An aspartate stands out on this target: it is the only one in the binding site, and its negative charge invites a polar or positively charged partner. Around it lie small polar residues, glycines and a greasy patch with a tyrosine and a phenylalanine. The target is a DNA-binding protein from Bacteria candidate phyla, and the sequence shown may be one domain of it. The binder is a nanobody, which meets the target through three loops, CDR1, CDR2 and CDR3. Everything said here about structure and binding is inferred by computation, not observed in an experiment.

Target sequence: MKPPRHAVRSLAPRILVAAALMVLSGCQGATPIKTLLDNPGQFDGKTVRIAGNVTSSVGVFGTGAYQVDDGTGTLIVVSKEGGAPREGAQVAVKGVFRAAFTFKTETAAVLLESERTTR

Starting binder sequence: EVQLQASGGGLVQAGGSLRLSCAASGSTSNILSRAWYRQSPGKERELVAKSEGRVLSYADSVKGRFTISNDAAKNTVDLQMNSLKPEDTAVYYCNAKVFGFEGGIVVLTSVWGQGTQVTVSS

Residues are numbered sequentially along each chain, not by an antibody scheme. The aspartate is the target's D69. In the starting design, R54 in the binder's CDR2 forms a salt bridge with it, while F99 in CDR3 covers the target's greasy patch and CDR1 runs backbone hydrogen bonds to S56, S57 and Q67. Each candidate below is one set of replacements made on the best design so far.

## Candidate 1: E to R at position 52, V to I at position 55

The mutant with E to R at position 52 and V to I at position 55, both in CDR2, is predicted to bind the target far less avidly than the best design so far, which stays unchanged. Before the change, the binder's E52 only grazes the target's Q67, D69 and T74, and V55 rests against G73. Afterward the model settles on no reliable placement, so there are no new contacts to read. The two replacements arrive together, and this candidate alone cannot say which one does the harm.

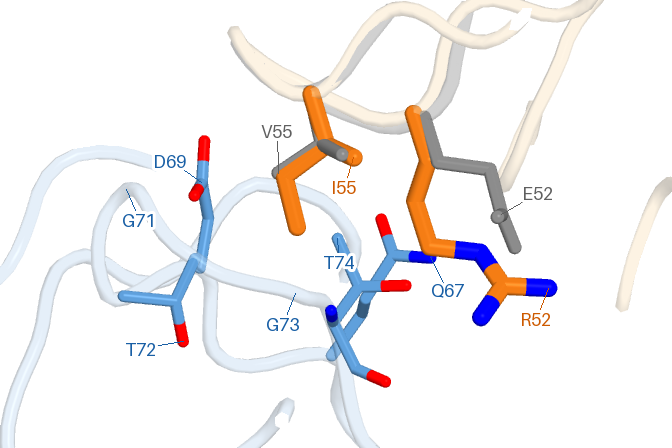
Close-up of E to R at position 52 and V to I at position 55 (old side chains gray, new ones orange, target blue), with the target's Q67, D69, G71, T72, G73 and T74. Dashes in these pictures mark polar contacts in a single prediction; the text counts only contacts that most of the models share.

## Candidate 2: V to T at position 55, L to G at position 108

Benchmarked against the best design so far, the variant with V to T at position 55 and L to G at position 108 is predicted to rank far lower for binding, so it is set aside. V55 touches the target's G73, and L108 in CDR3 packs against I76, F103 and E106. The glycine removes the whole leucine side chain, and the threonine brings polarity to position 55. Either could plausibly hurt, but the model gives no dependable pose and the pair cannot be separated.

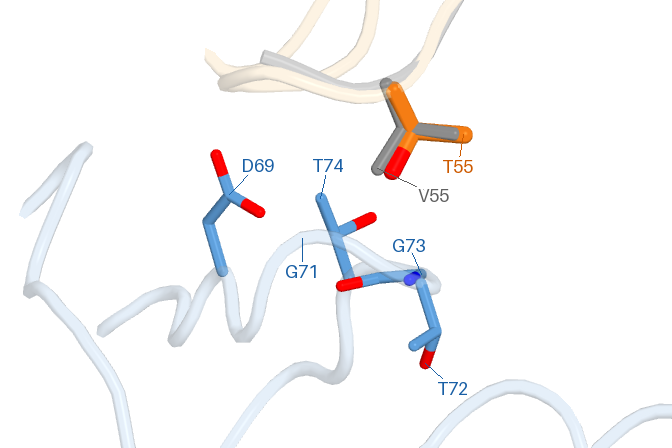
Close-up of V to T at position 55, with the target's D69, G71, T72, G73 and T74.

## Candidate 3: R to Y at position 54

Consider R to Y at position 54, in CDR2. Relative to the best design so far, the predicted affinity for the target is neither raised nor lowered to any clear degree, and the best design stays as it was. The salt bridge to the target's D69 disappears, but Y54 makes a hydrogen bond to D69 and packs on D69, T72, G73 and T74. The binder also shifts: CDR1 loses backbone hydrogen bonds to S56, S57 and Q67, while the binder's K97 gains one to the backbone of the target's T107. A plausible reading is that these gains and losses roughly cancel.

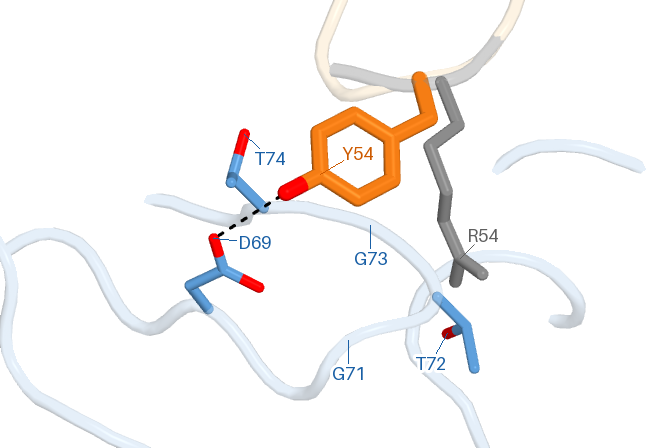
Close-up of R to Y at position 54, with the target's D69, G71, T72, G73 and T74.

## Candidate 4: V to R at position 55

If V to R at position 55 goes ahead, the best design so far is expected to be much the better binder of the target, and it is kept. The small, greasy V55 sits against the target's G73. The arginine is longer and charged, and the model finds no trustworthy pose for it. Its size and charge probably suit this spot poorly.

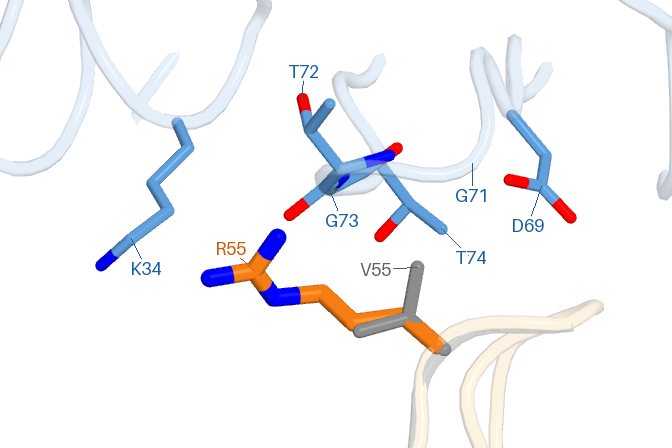
Close-up of V to R at position 55, with the target's K34, D69, G71, T72, G73 and T74.

## Candidate 5: N to G at position 30, I to R at position 31

According to the structural model, N to G at position 30 with I to R at position 31, both in CDR1, leaves predicted binding to the target about unaffected, and neither is carried forward. G30 gains a backbone hydrogen bond to the target's S56, and R31 keeps the one that I31 makes. In exchange, the neighboring S29 loses its backbone hydrogen bonds to S56 and S57. The contacts here come from the binder's backbone, which may be why such different side chains change so little.

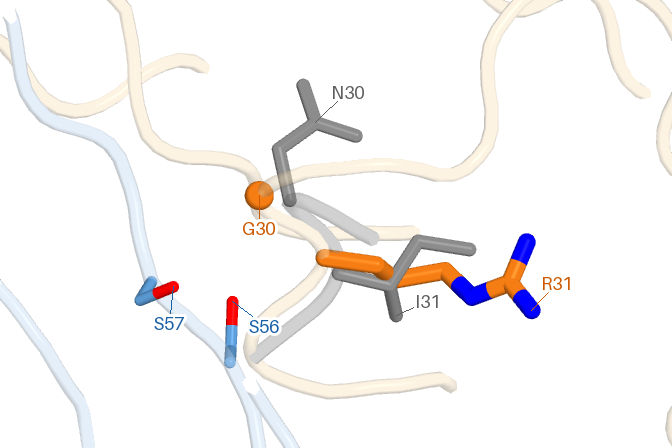
Close-up of N to G at position 30 and I to R at position 31, with the target's S56 and S57.

## Candidate 6: R to V at position 54

The mutant with R to V at position 54 should, by prediction, bind the target less avidly than the best design so far, so R54 remains. V54 keeps the backbone hydrogen bond to the target's D69 and still packs against it, but the salt bridge is gone. Valine has no polar group to offer the aspartate, whereas the tyrosine tried earlier does. That difference likely explains the loss.

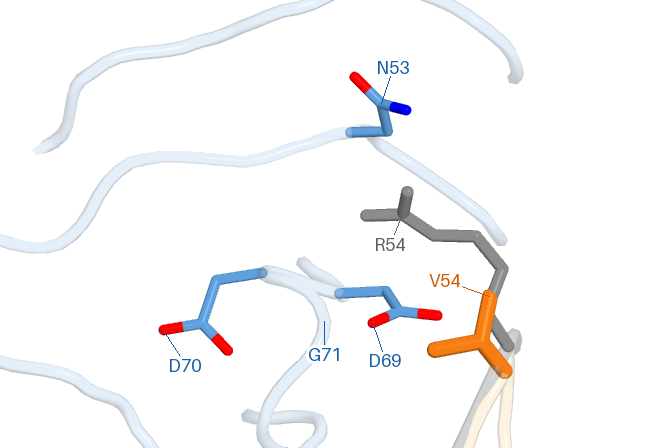
Close-up of R to V at position 54, with the target's N53, D69, D70 and G71.

## Candidate 7: G to K at position 53

Benchmarked against the best design so far, the variant with G to K at position 53, in CDR2, is predicted to rank far lower for binding and is dropped. G53 lies close to the target's T55, Q67, D69 and T74 while making only slight contact. Lysine puts a long side chain where there was none, and no reliable pose results. Lack of room is the likely problem.

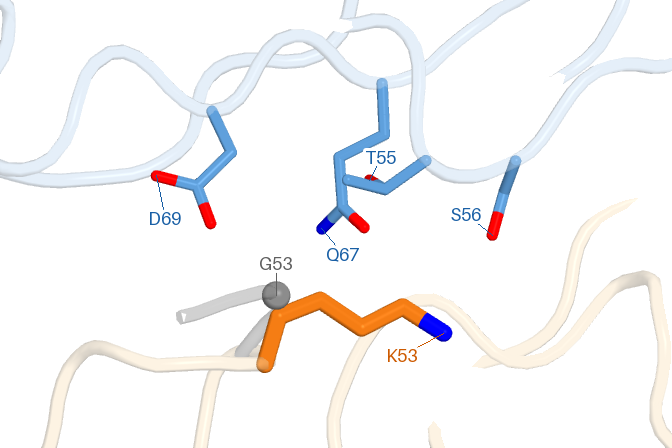
Close-up of G to K at position 53, with the target's T55, S56, Q67 and D69.

## Candidate 8: F to K at position 99

Consider F to K at position 99, in CDR3. Relative to the best design so far, the predicted affinity for the target is greatly lowered, and F99 stays. The phenylalanine covers the target's S56, V58, A65, Y66 and I76, a largely greasy surface. Lysine places a charge there, and the model no longer finds a convincing pose. The mismatch between charge and greasy surface is the probable cause.

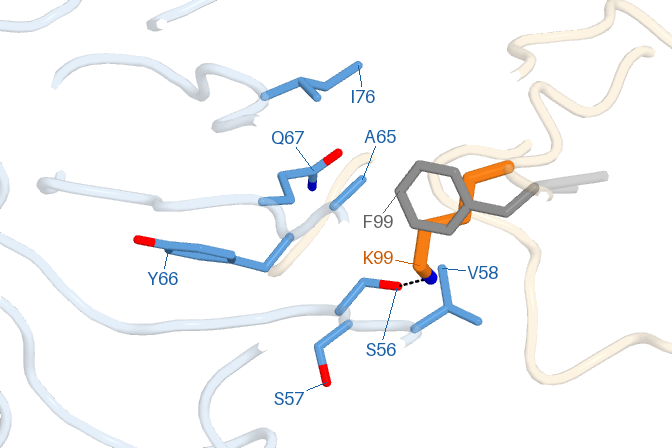
Close-up of F to K at position 99, with the target's S56, S57, V58, A65, Y66, Q67 and I76.

## Candidate 9: L to W at position 108

If L to W at position 108 goes ahead, the best design so far is predicted to be by far the better binder of the target, so L108 is retained. The leucine nestles against the target's I76, F103 and E106. Tryptophan is also greasy but much bulkier, and its pose cannot be trusted. Size, rather than greasiness, is the likelier obstacle.

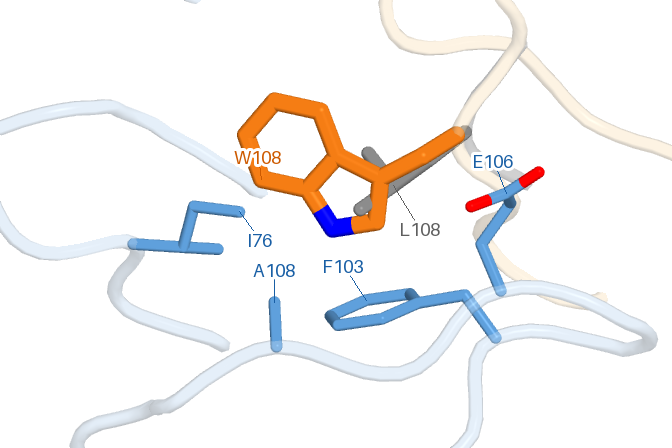
Close-up of L to W at position 108, with the target's I76, F103, E106 and A108.

## Candidate 10: V to I at position 55

According to the structural model, V to I at position 55, this time alone, increases predicted binding to the target, and I55 is carried forward. V55 reaches only the target's G73, while I55 packs on G71, T72 and G73. One extra carbon probably gives more greasy contact without adding charge. This also casts suspicion on the arginine at position 52 in the first candidate, since I55 by itself is well tolerated.

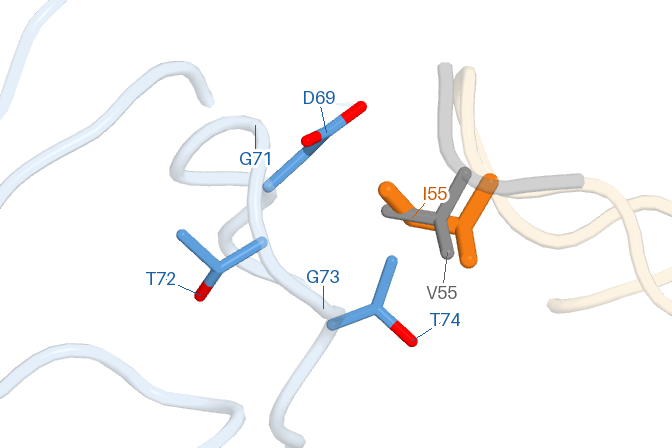
Close-up of V to I at position 55, with the target's D69, G71, T72, G73 and T74.

## Candidate 11: L to T at position 32

The mutant with L to T at position 32, in CDR1, is predicted to bind the target more avidly than the best design so far, and T32 joins I55. L32 packs on the target's Q67 and I76 and makes a backbone hydrogen bond to Q67; T32 keeps only the packing on I76. The binder shifts as well. E52 gains a hydrogen bond to the backbone of the target's A109 and G53 a backbone pairing with T74, while S29, I31 and R54 each lose a backbone hydrogen bond. This mixed tally does not clearly explain the gain.

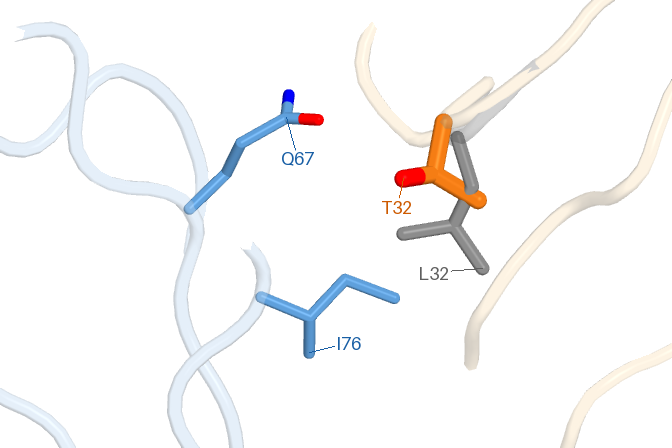
Close-up of L to T at position 32, with the target's Q67 and I76.

## Candidate 12: R to S at position 54, F to L at position 99

Benchmarked against the best design so far, the variant with R to S at position 54 and F to L at position 99 is predicted to rank higher for binding, and both replacements are carried forward. S54 gives up the salt bridge to the target's D69 but hydrogen-bonds to it through both backbone and side chain. L99 touches A65, Y66 and I76, fewer residues than F99 does. As the pose shifts, CDR1 regains backbone hydrogen bonds to S56, S57 and Q67, while E52 and G53 lose theirs to A109 and T74. Those regained bonds may help, but credit cannot be divided between the two replacements.

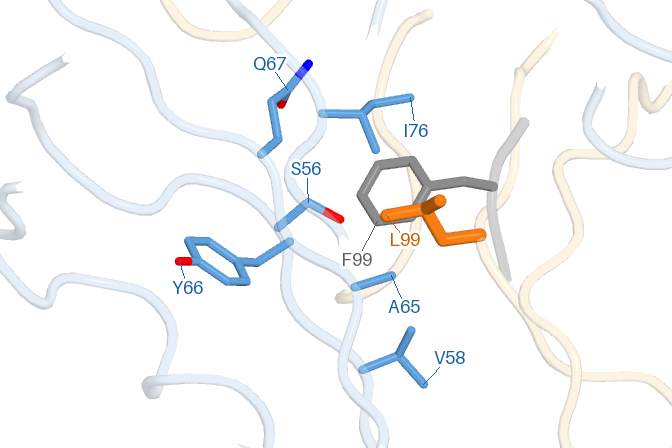
Close-up of F to L at position 99, with the target's S56, V58, A65, Y66, Q67 and I76.

## Candidate 13: G to A at position 53

Consider G to A at position 53. Relative to the best design so far, the predicted affinity for the target is lowered, and G53 stays. A53 packs on the target's T74, yet the binder shifts and CDR1 loses backbone hydrogen bonds to S56, S57 and Q67, with S29 making a new one to Q67. Even one added methyl group seems to crowd this position.

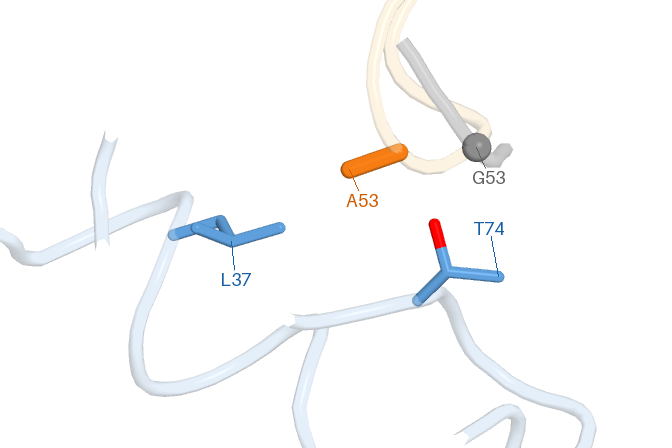
Close-up of G to A at position 53, with the target's L37 and T74.

## Candidate 14: V to T at position 107

If V to T at position 107, in CDR3, goes ahead, the best design so far is expected to be about matched as a binder of the target, and it is left unchanged. Both V107 and T107 pack on the target's K104. The two side chains are similar in size, which fits the small effect.

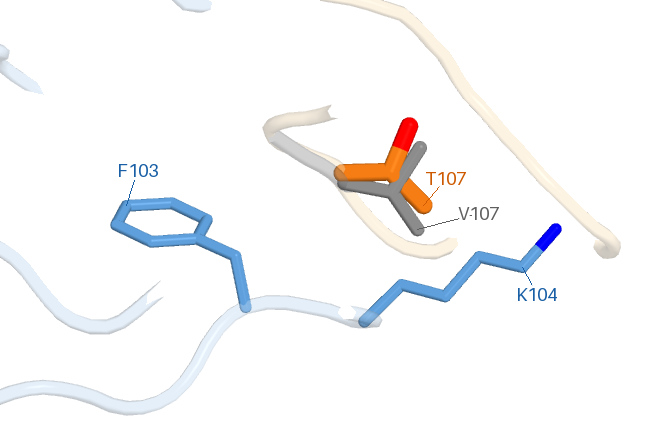
Close-up of V to T at position 107, with the target's F103 and K104.

## Candidate 15: S to D at position 54

According to the structural model, S to D at position 54 decreases predicted binding to the target, so S54 is kept. The backbone hydrogen bond to the target's D69 survives, but the serine side chain's own hydrogen bond is lost. In its place, a second negative charge sits near D69. Repulsion between like charges is the likely reason.

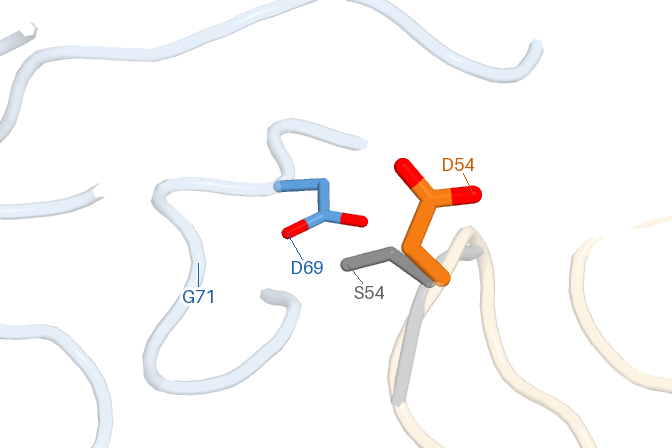
Close-up of S to D at position 54, with the target's D69 and G71.

## Candidate 16: T to K at position 109

The mutant with T to K at position 109, in CDR3, is predicted to bind the target about as avidly as the best design so far, which does not change. T109 scarcely meets the target's E106, and K109 does no better despite its opposite charge. Elsewhere, the binder's E52 stops packing on T74. With so little contact at position 109, a small effect is unsurprising.

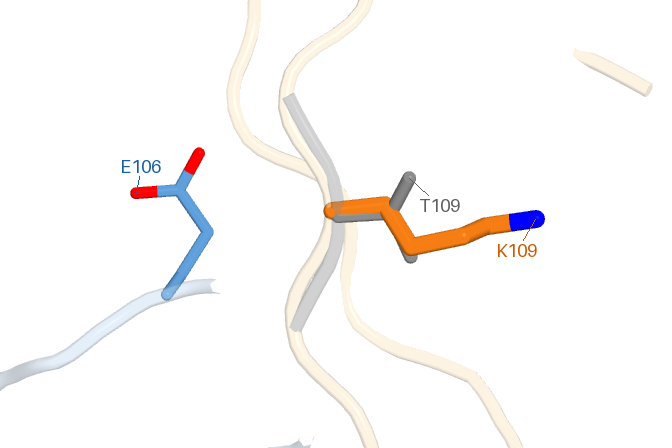
Close-up of T to K at position 109, with the target's E106.

## Candidate 17: S to K at position 110

Benchmarked against the best design so far, the variant with S to K at position 110, in CDR3, is predicted to rank about equally for binding, and S110 stays. The serine's hydrogen bond to the target's E106 gives way to packing by K110. Meanwhile the binder's K97 loses its salt bridge with that same E106. The new lysine brings a positive charge but, on this evidence, no net gain.

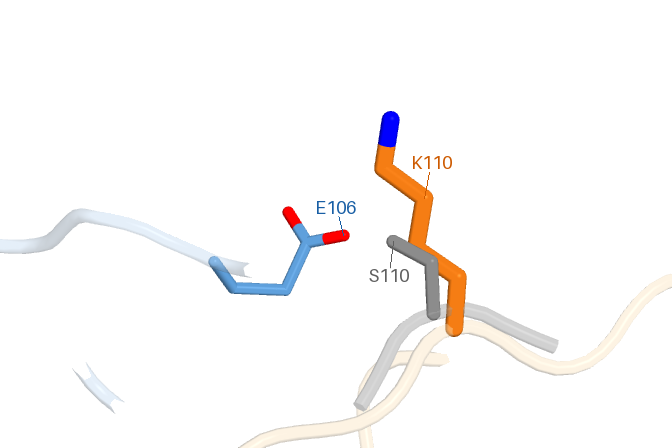
Close-up of S to K at position 110, with the target's E106.

## Candidate 18: G to Y at position 53

Consider G to Y at position 53. Relative to the best design so far, the predicted affinity for the target is greatly lowered, and G53 is retained. Y53 gains plenty: it packs on the target's L37, T74, L75, I76 and A109 and hydrogen-bonds to the backbone of A109. But CDR1 loses its backbone hydrogen bonds to S56, S57 and Q67. The bulky ring probably costs more than its own contacts return.

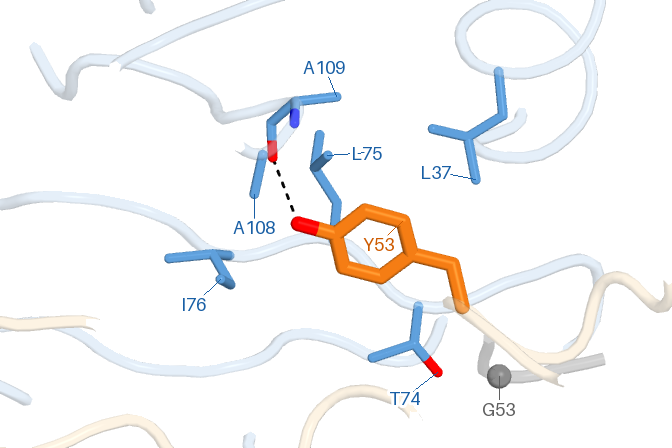
Close-up of G to Y at position 53, with the target's L37, T74, L75, I76, A108 and A109.

## The final design

The best design overall carries four replacements: L to T at position 32, R to S at position 54, V to I at position 55 and F to L at position 99. It is predicted to bind far better than the start, with a confidently modelled interface.

Final binder sequence: EVQLQASGGGLVQAGGSLRLSCAASGSTSNITSRAWYRQSPGKERELVAKSEGSILSYADSVKGRFTISNDAAKNTVDLQMNSLKPEDTAVYYCNAKVLGFEGGIVVLTSVWGQGTQVTVSS

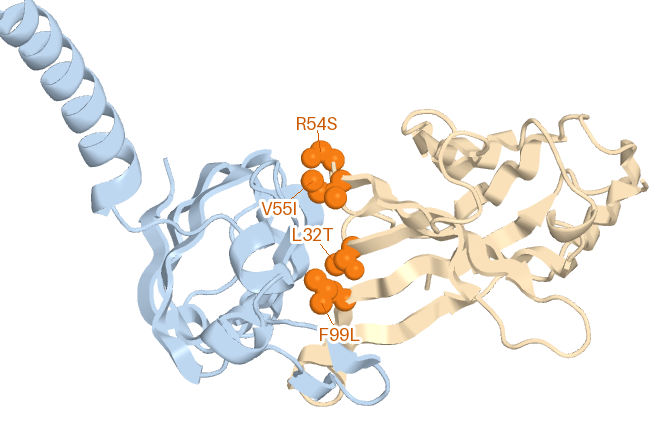
The whole final complex, with the target in pale blue, the binder in pale orange and the side chains that differ from the start as orange spheres.

## What this target wants from a binder

The predictions favor a CDR2 that meets the target's D69 with a polar side chain free of negative charge. At position 54, arginine and tyrosine come out about level, valine and aspartate fall behind their parent designs, and serine appears in a winning pair whose credit is shared. Next to it, position 53 favors glycine, since alanine, lysine and tyrosine all lose ground. Position 55 favors a compact greasy side chain, with isoleucine ahead of valine and arginine strongly disfavored; threonine was tried only alongside another replacement.

In CDR3, the predictions favor a greasy side chain at position 99 against the target's A65, Y66 and I76, and disfavor lysine there. Leucine is the safe choice at position 108, where tryptophan seems too large; glycine also fared badly, though only in a pair. Around the target's E106, the binder's K97 and S110 already make polar contacts, and extra lysines at positions 109 and 110 add no clear benefit.

In CDR1, the predictions favor threonine over leucine at position 32, for reasons the contacts leave open. Backbone hydrogen bonds to the target's S56, S57 and Q67 recur in the final design, so a loop able to make them is worth preserving, although some candidates hold level without all of them. Above all, avoid bulk at position 53, negative charge beside D69, and charge on the greasy patch.